# A helical minibinder against copper resistance protein C

The binder covers a patch of strands and neighboring loops on copper resistance protein C from Salinimonas. The patch mixes nonpolar side chains with polar and charged ones, and the 89-residue binder meets it with its first and third helices.

Target sequence: MKYRRLILSASVVLASLTAQPVFSHSQMNLNESQPASNAMLMSAPEKLSLTFSESVRLTNVTLTNKDGKEIDFGFAPAFDKSADFEWKLPALAPDTYKVSYVVMSDDGHKMTGKYSFMVH

Starting binder: NEGETGEERQEREERVVAELTPYMEATFKMMDALEAGKKVTLRKLRKLRRKIRRKLRQNPHSRQAKRFAKFFKKAYRKLKRLIKAQQAQ

The predicted pose of the binder on its target:
């Protein structure tokens, strides 16, 4: 039976040739934020939200104005993973704001990122 | 800090985050090990706490260090409880 022999042989060869890149499923990319990166807002945003490509351990988020003053919005790292994070913001004055974040995977990989938005 | 610009403060806080991240990783690894049924001792937990306290003392005016301290206070209580439960088995 040609199909049955090919499946067995092909499975072994294909398993070798198609060996998964180690960790191809662990991508901790920031898919979306509100405010969006480089957004120019005409009014102060009410919320900060981050959406990642998969569930992550979000270990740090900071929000600073152009002078480097940190804005306290109640961030605290959680023990459980999530793909979606949201916080209510205090009233933001007109300024340029930088968001910096650190995420960590189960296998110990760390990723950091930064982006900015402006409030008019 | 005296004479520190806002940009210098931001850079210092970013360095504090980078310094403390390995300790947050160690904390999570210890928690994951306990949940996987691996043995973790109170001595190992207290050693981690001493290292963390030393790093926090090096950054007494850091908002990021204060945030980490609050996180680790909660984590320490959880880890201690898990270790004691493991010892009772």
């Amino acid at each position: 039976m040609k199909y049955r022999r090919l499946i067995l042989s092909a499975s072994v060869v294909l398993a070798s040739l198609t060996a998964q890149p180690v960790f191809s499923h662990s991508q901790m990319n920031l898919n979306e934020s509100q405010p969006a990166s480089n957004a120019m807002l005409m009014s102060a945003p009410e919320k900060l939200s981050l959406t990642f490509s998969e569930s992550v351990r979000l270990t740090n988020v900071t929000l600073t104005n152009k002078d480097g003053k940190e804005i306290d919005f109640g961030f605290a790292p959680a023990f459980d993973k999530s793909a979606d994070f949201e916080w209510k913001l205090p009233a933001l004055a007109p300024d340029t704001y930088k968001v910096s974040y650190v995420v960590m995977s189960d296998d110990g990989h760390k990723m950091t990122g930064k982006y900015s938005f402006m409030v008019h | 800090n005296e004479g520190e610009t806002g940009e210098e403060r931001q850079e210092r806080e970013e360095r504090v985050v980078a310094e403390l991240t390995p300790y947050m990783e160690a904390t999570f690894k210890m928690m994951d090990a306990l949940e996987a049924g691996k043995k973790v001792t109170l001595r190992k937990l207290r050693k981690l706490r001493r290292k963390i306290r030393r790093k926090l003392r090096q950054n007494p005016h850091s908002r990021q260090a204060k945030r980490f301290a609050k996180f680790f206070k909660k984590a320490y209580r959880k880890l201690k409880r898990l270790i004691k439960a493991q010892q009772a088995q």

At the outset, helix 1 lies against target residues Asn60, Thr59, Pro77, Met104 and Phe79, with salt bridges to Lys114 and Arg57. Helix 3 reaches the target's Glu70, Asn60 and the loop from Phe75 to Phe79. All structures here are models, and every effect on binding is a prediction drawn from them rather than a measurement. Each design mutates the best binder so far, called the parent.

## 1. Lys78→Thr

With Lys78→Thr, predicted binding is diminished. In helix 3, the long lysine side chain rests against the target's Phe79, whereas threonine makes no lasting contact. Binder Phe28 picks up the target's Thr59 and Ala78, apparently without compensating. The starting design remains the parent.

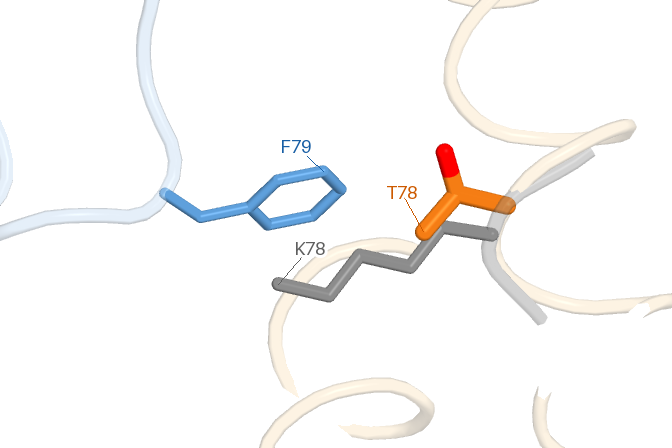
Lys78→Thr beside target Phe79, with the old side chain gray, the new one orange and target residues blue. In every panel, a dashed line is a polar contact in that particular model; the text follows the consensus of the predictions, so the two can differ.

## 2. Phe28→Trp/Arg67→Gln/Ala75→Phe

Swapping in Phe28→Trp/Arg67→Gln/Ala75→Phe is expected to weaken binding. The larger ring at binder position 28 trades the target's Phe79 for Thr59 and Pro77. Binder Phe71 also loses that ring, although the new phenylalanine at 75 touches it. Gln67 gives up arginine's links to target Asn60, Val61 and Glu70, and hydrogen-bonds to the target's Phe75 backbone. No single mutation can be blamed, and none is kept.

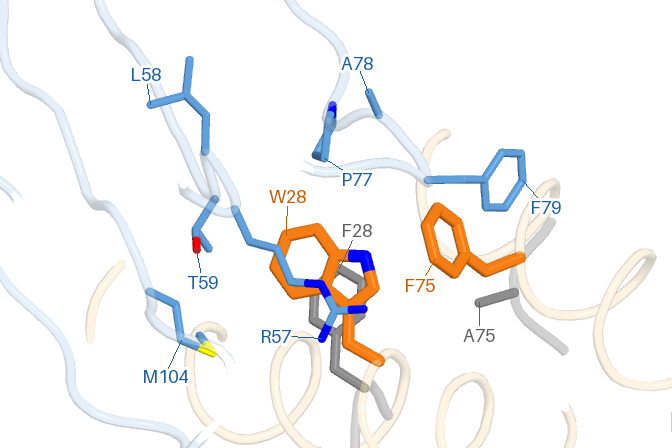
Phe28→Trp and Ala75→Phe among target residues including Arg57, Thr59, Pro77, Phe79 and Met104.

## 3. Glu25→Pro

The Glu25→Pro variant shows poorer predicted binding. Proline still touches the target's Met104, but the binder shifts, and its Glu14, Val17 and Gln64 lose target Lys114, Asn60 and Glu70, respectively. Proline lacks the backbone amide hydrogen that a helix needs, so distortion of helix 1 is a plausible cause. Glu25 stays.

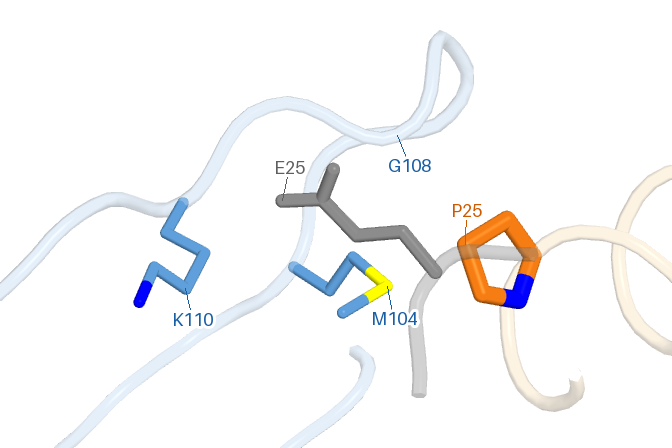
Glu25→Pro near target Met104, Gly108 and Lys110.

## 4. Thr21→His

The Thr21→His variant's modeled grip is tighter than before. Threonine, in helix 1, only grazes the target's Val102 and Lys110, while histidine lies against Met104 and Lys110. The larger ring probably fills underused space, outweighing the lost contact between binder Met24 and target Pro77. This design becomes the parent.

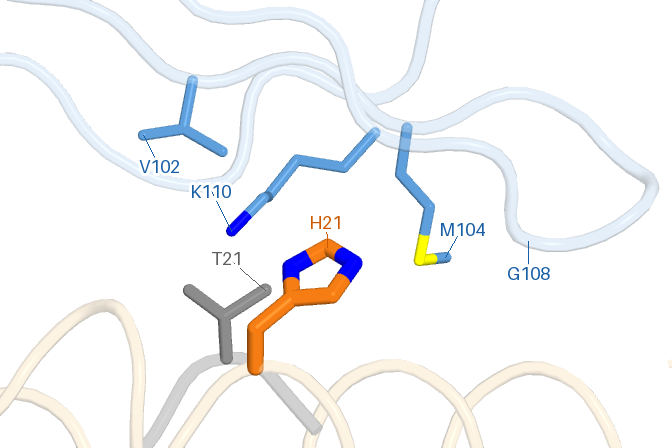
Thr21→His with target Val102, Met104, Gly108 and Lys110.

## 5. Arg63→Lys

With Arg63→Lys, computed binding is preserved. Both side chains offer a positive charge from helix 3 to the target's Glu70, and both make only slight contact in this comparison. The form of the charge seems to matter little. The parent keeps arginine.

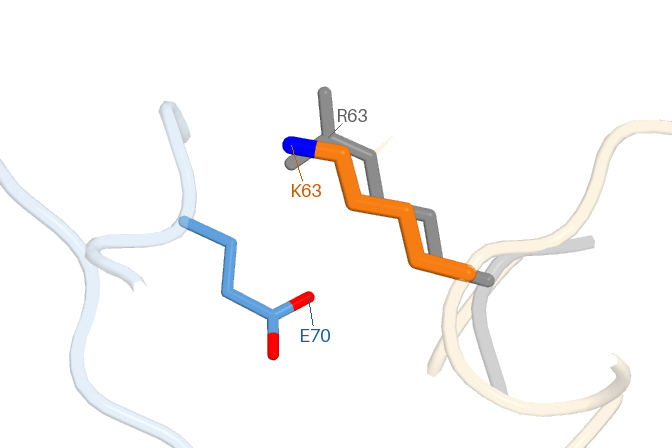
Arg63→Lys beside target Glu70.

## 6. Phe71→Trp

Swapping in Phe71→Trp leaves predicted affinity about equal. Tryptophan maintains the packing of helix 3 against the target's Pro77 and Phe79 and adds a hydrogen bond to the Pro77 backbone. Binder Glu35, however, comes near the like-charged target Asp80, which may offset that gain. Phenylalanine is retained.

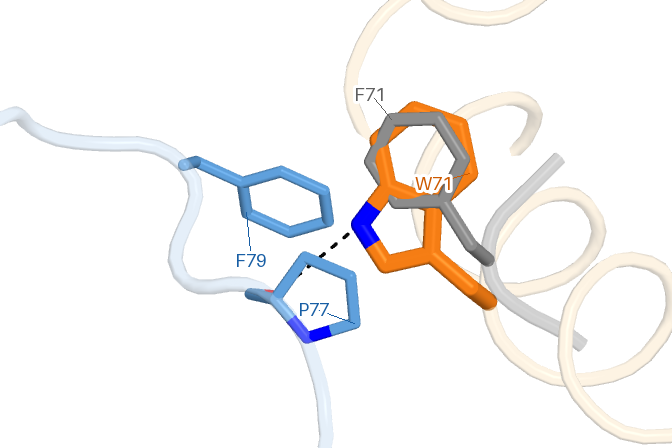
Phe71→Trp against target Pro77 and Phe79.

## 7. Phe71→Leu

The Phe71→Leu variant shows far poorer predicted binding. Leucine still touches the target's Pro77 and Phe79, but binder Lys78 loses Phe79. That small change hardly explains so large a drop. A flat aromatic face may fit the proline and phenylalanine rings better than a branched chain does. The mutation is discarded.

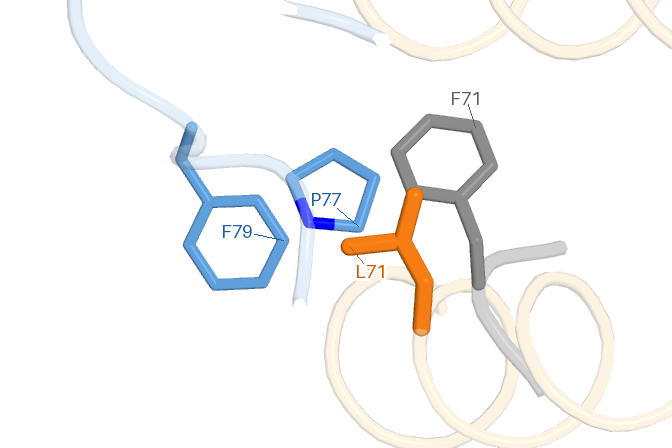
Leu in place of Phe71, beside target Pro77 and Phe79.

## 8. Phe28→Tyr/Arg67→Lys/Lys78→His

The Phe28→Tyr/Arg67→Lys/Lys78→His variant is predicted to grip more tightly. Tyrosine preserves the packing on target Arg57, Phe79 and Met104 and adds a hydrogen bond to the target's Ala78 backbone. Lys67 retains only arginine's salt bridge to target Glu70, and His78 takes over the contact with Phe79. The new hydrogen bond is an attractive explanation, but this design cannot separate the mutations. All three pass into the new parent.

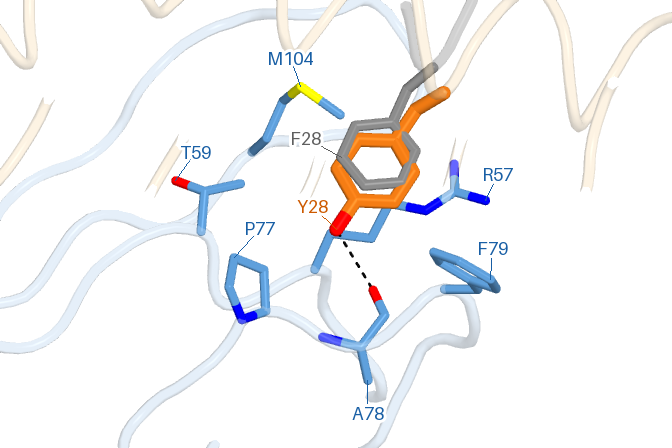
Phe28→Tyr among target residues including Arg57, Ala78, Phe79 and Met104.

## 9. Phe68→Lys

With Phe68→Lys, predicted binding is enhanced. The phenylalanine in helix 3 has no stable partner on the target, whereas lysine hydrogen-bonds to Asn60, which binder residue 67 no longer engages. Binder His21, Met24 and Gln64 also gain contacts with target Thr59, Pro77 and Glu70, respectively. A flexible donor seems to suit this polar spot, and the design becomes the parent.

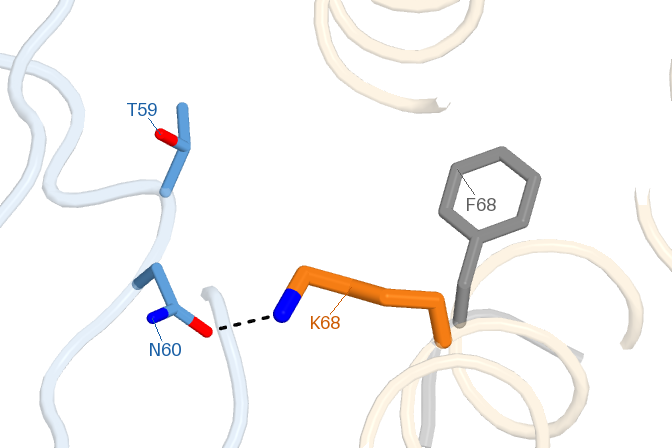
Phe68→Lys near target Thr59 and Asn60.

## 10. Asp32→Glu/Gln64→Ala/His78→Phe

Swapping in Asp32→Glu/Gln64→Ala/His78→Phe is expected to leave a far weaker binder. In the parent, these positions supply a salt bridge to target Arg57, a hydrogen bond to Glu70 and packing on Phe79. The variant cannot be placed reliably on the target, so its contacts are unknown and the cause is unresolved. The parent stands.

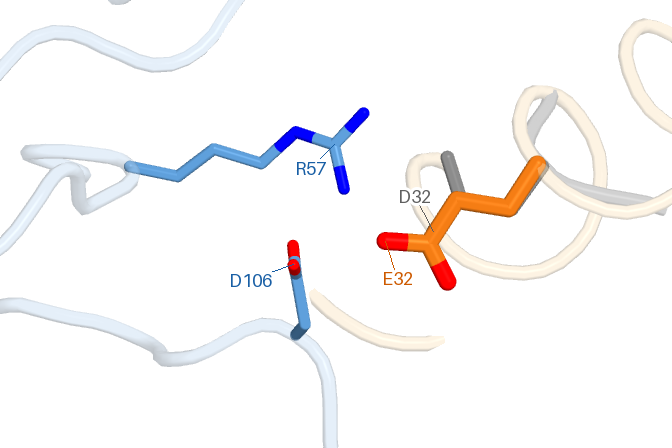
Asp32→Glu near target Arg57 and Asp106, with the variant overlaid on the parent's pose.

## 11. Glu25→Arg

The Glu25→Arg variant shows essentially unchanged predicted binding. Arginine rests on the target's Met104 as glutamate does, though binder His21 loses target Thr59. Tolerance of a charge reversal suggests that this contact uses the side chain's hydrocarbon stem. The mutation is not adopted.

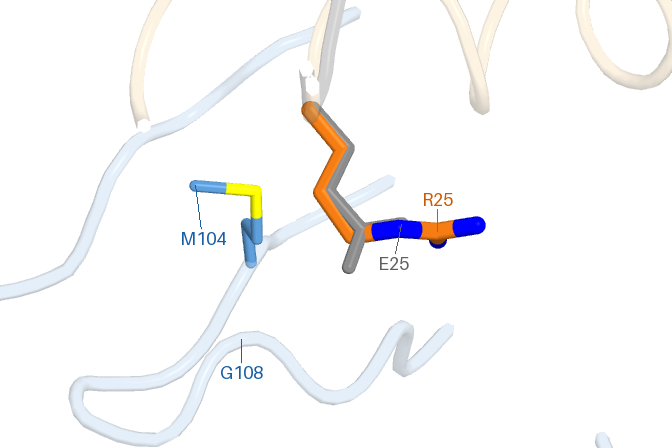
Glu25→Arg with target Met104 and Gly108.

## 12. Phe71→Val

The Phe71→Val variant's modeled grip is far looser, and no dependable binding arrangement emerges. Valine is short and poorly suited to helices, and probably cannot replace the ring that meets target Pro77 and Phe79. Together with the leucine and tryptophan results, this points to a need for a large aromatic side chain. Phe71 stays.

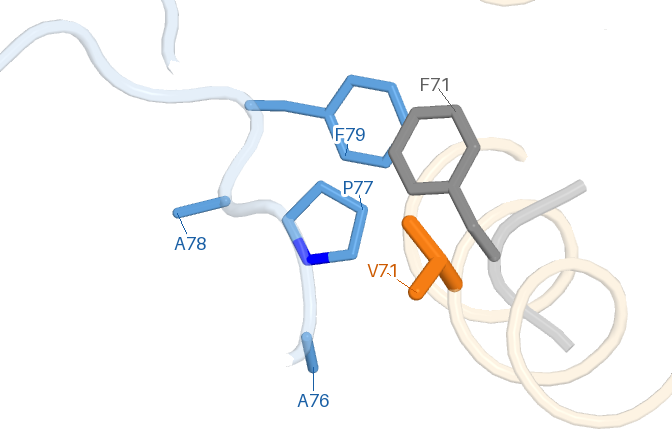
Phe71→Val beside target Ala76, Pro77, Ala78 and Phe79.

## 13. Glu25→Asn

With Glu25→Asn, computed binding is preserved. Asparagine keeps the contact with target Met104 and adds Gly108, while binder His21 trades target Thr59 for Met104. Position 25 appears to need neither charge nor a long side chain. The parent is unchanged.

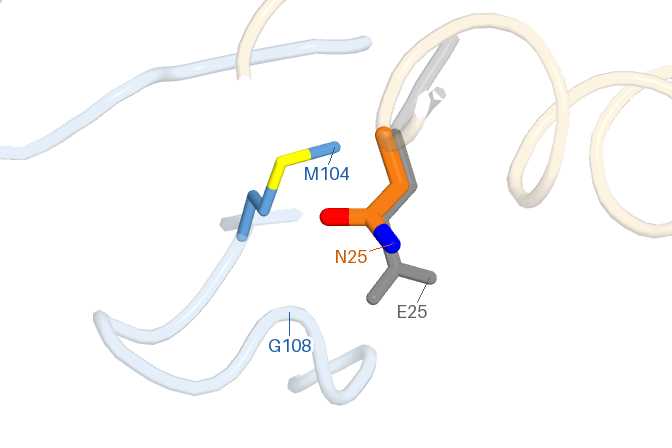
Glu25→Asn with target Met104 and Gly108.

## 14. Lys67→Gln

Swapping in Lys67→Gln leaves an equally good binder, by prediction. The salt bridge to target Glu70 gives way to packing on Phe75 and a hydrogen bond to its backbone. Elsewhere, binder Lys68 gains target Pro77 and binder Gln10 loses target Thr64. These exchanges seem to balance, so the salt bridge looks replaceable. Lysine is retained.

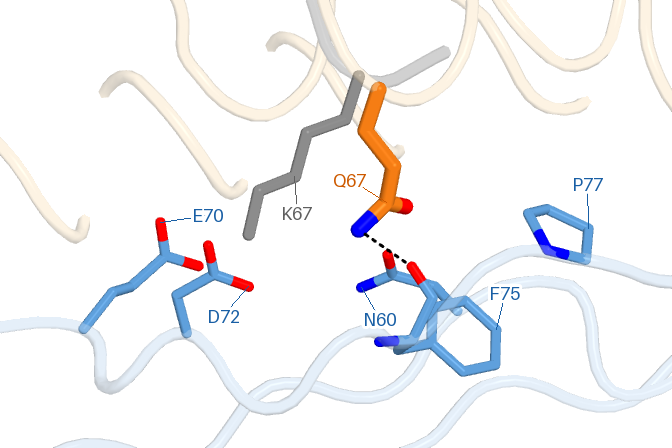
Lys67→Gln among target Asn60, Glu70, Asp72, Phe75 and Pro77.

## 15. Gln10→Asn

The Gln10→Asn variant shows no clear change in predicted binding. Early in helix 1, glutamine touches the target's Thr64. The shorter asparagine instead meets the target's loop residue Gly68 and hydrogen-bonds to its backbone. One peripheral contact apparently substitutes for another, and the parent keeps Gln10.

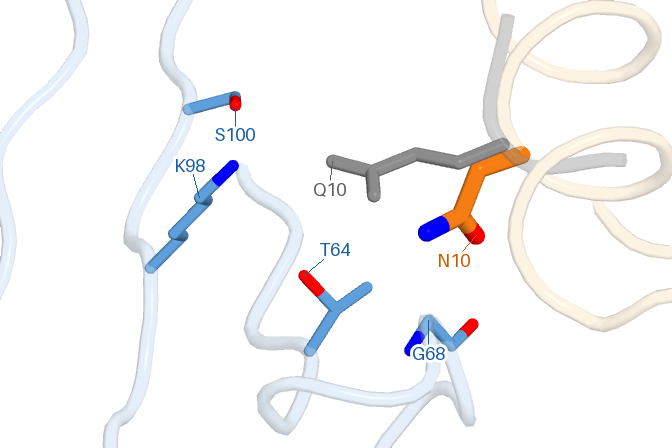
Gln10→Asn near target Thr64, Gly68, Lys98 and Ser100.

## 16. Lys67→Arg

The Lys67→Arg variant's modeled grip is no tighter or looser than before. Arginine pairs with target Glu70 as lysine does, without recovering its original hydrogen bonds, and binder His21 gains target Met104. This reversion suggests that Lys67 contributes little to the gain in design 8. The parent stands.

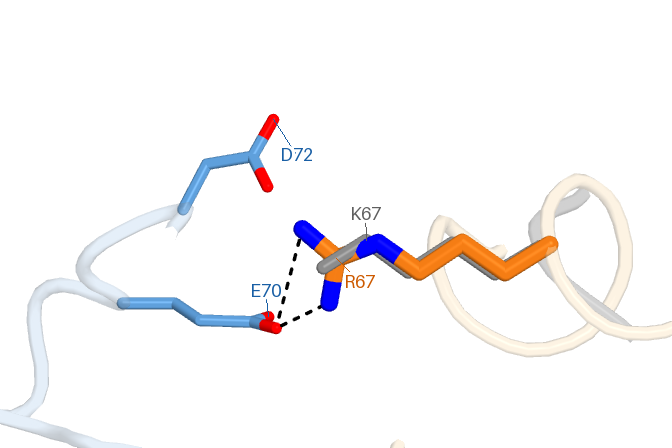
Lys67→Arg beside target Glu70 and Asp72.

## 17. Asp32→Ile

With Asp32→Ile, predicted binding is greatly diminished. Aspartate in helix 1 forms a salt bridge with the target's Arg57. Isoleucine packs against Arg57 and Asp106 but probably covers these charges without satisfying them. Binder Gln10 and His21 also lose target Thr64 and Thr59, although Tyr28 picks up the latter. Asp32 is kept.

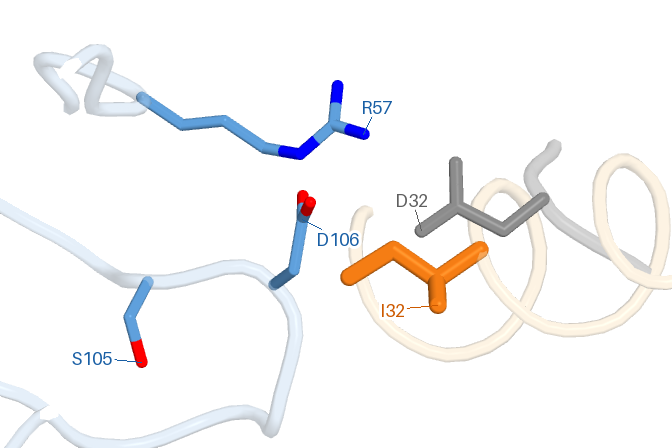
Asp32→Ile with target Arg57, Ser105 and Asp106.

## 18. Gly6→Gln/Glu14→Ala/Glu25→Ala

Swapping in Gly6→Gln/Glu14→Ala/Glu25→Ala is expected to give a weaker binder. Gln6, like glycine, only brushes the target loop around Gly68, and Ala25 still touches target Met104. Ala14 forfeits the salt bridge to target Lys114. That loss is a likely cause, but it is not tested alone, and contacts of binder Gln10 and His21 also change. None of the mutations is kept.

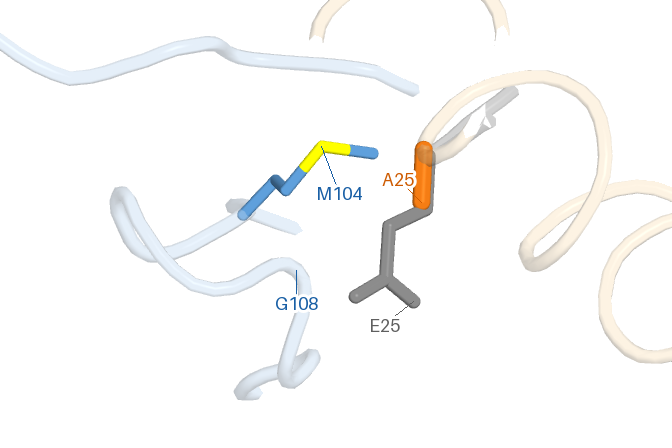
Glu25→Ala near target Met104 and Gly108.

## 19. His78→Lys

The His78→Lys variant shows unchanged predicted binding. Both side chains reach the target's Phe79, which the shorter threonine of design 1 does not. With this reversion and that of design 16 each neutral, Tyr28 is the likeliest source of the gain in design 8, although it is never introduced alone. Histidine stays.

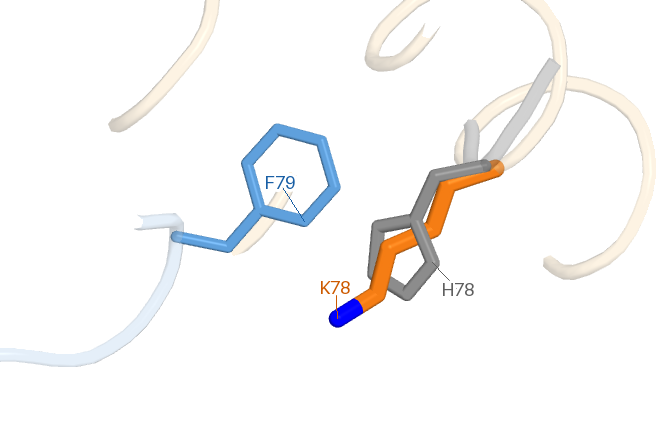
His78→Lys beside target Phe79.

## The resulting binder

The best binder is design 9, which carries Thr21→His/Phe28→Tyr/Arg67→Lys/Phe68→Lys/Lys78→His. It is predicted to bind far better than the starting design, and its interface is modeled with confidence.

Final binder: NEGETGEERQEREERVVAELHPYMEATYKMMDALEAGKKVTLRKLRKLRRKIRRKLRQNPHSRQAKKKAKFFKKAYRHLKRLIKAQQAQ

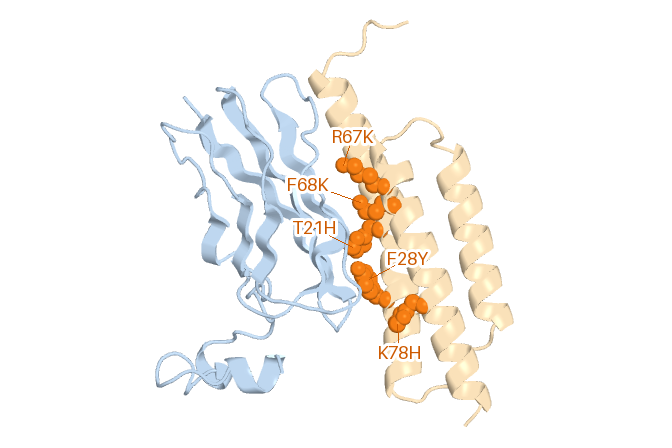
The final complex, with the target pale blue, the binder pale orange and side chains that differ from the start as orange spheres.

## What this target wants from a binder

The predictions favor close packing around the target's Pro77 and Phe79, supplied by binder positions 24, 28, 31, 71, 75 and 78. Position 71 does best with phenylalanine or tryptophan, and position 78 with a side chain that reaches Phe79, such as lysine or histidine. At 28, tyrosine offers both packing and a hydrogen bond to the target backbone.

Around this core, the models favor aspartate at binder position 32 opposite target Arg57, histidine at 21 against target Lys110, and lysine at 68 as a donor to target Asn60. Binder Glu14, paired with target Lys114, is probably worth keeping. Binder positions 10, 25, 63 and 67 accept the polar alternatives tested singly, with no predicted gain.

The changes the predictions disfavor are leucine or valine at binder position 71, isoleucine in place of the charge at 32, a short threonine at 78, and proline at 25 within helix 1.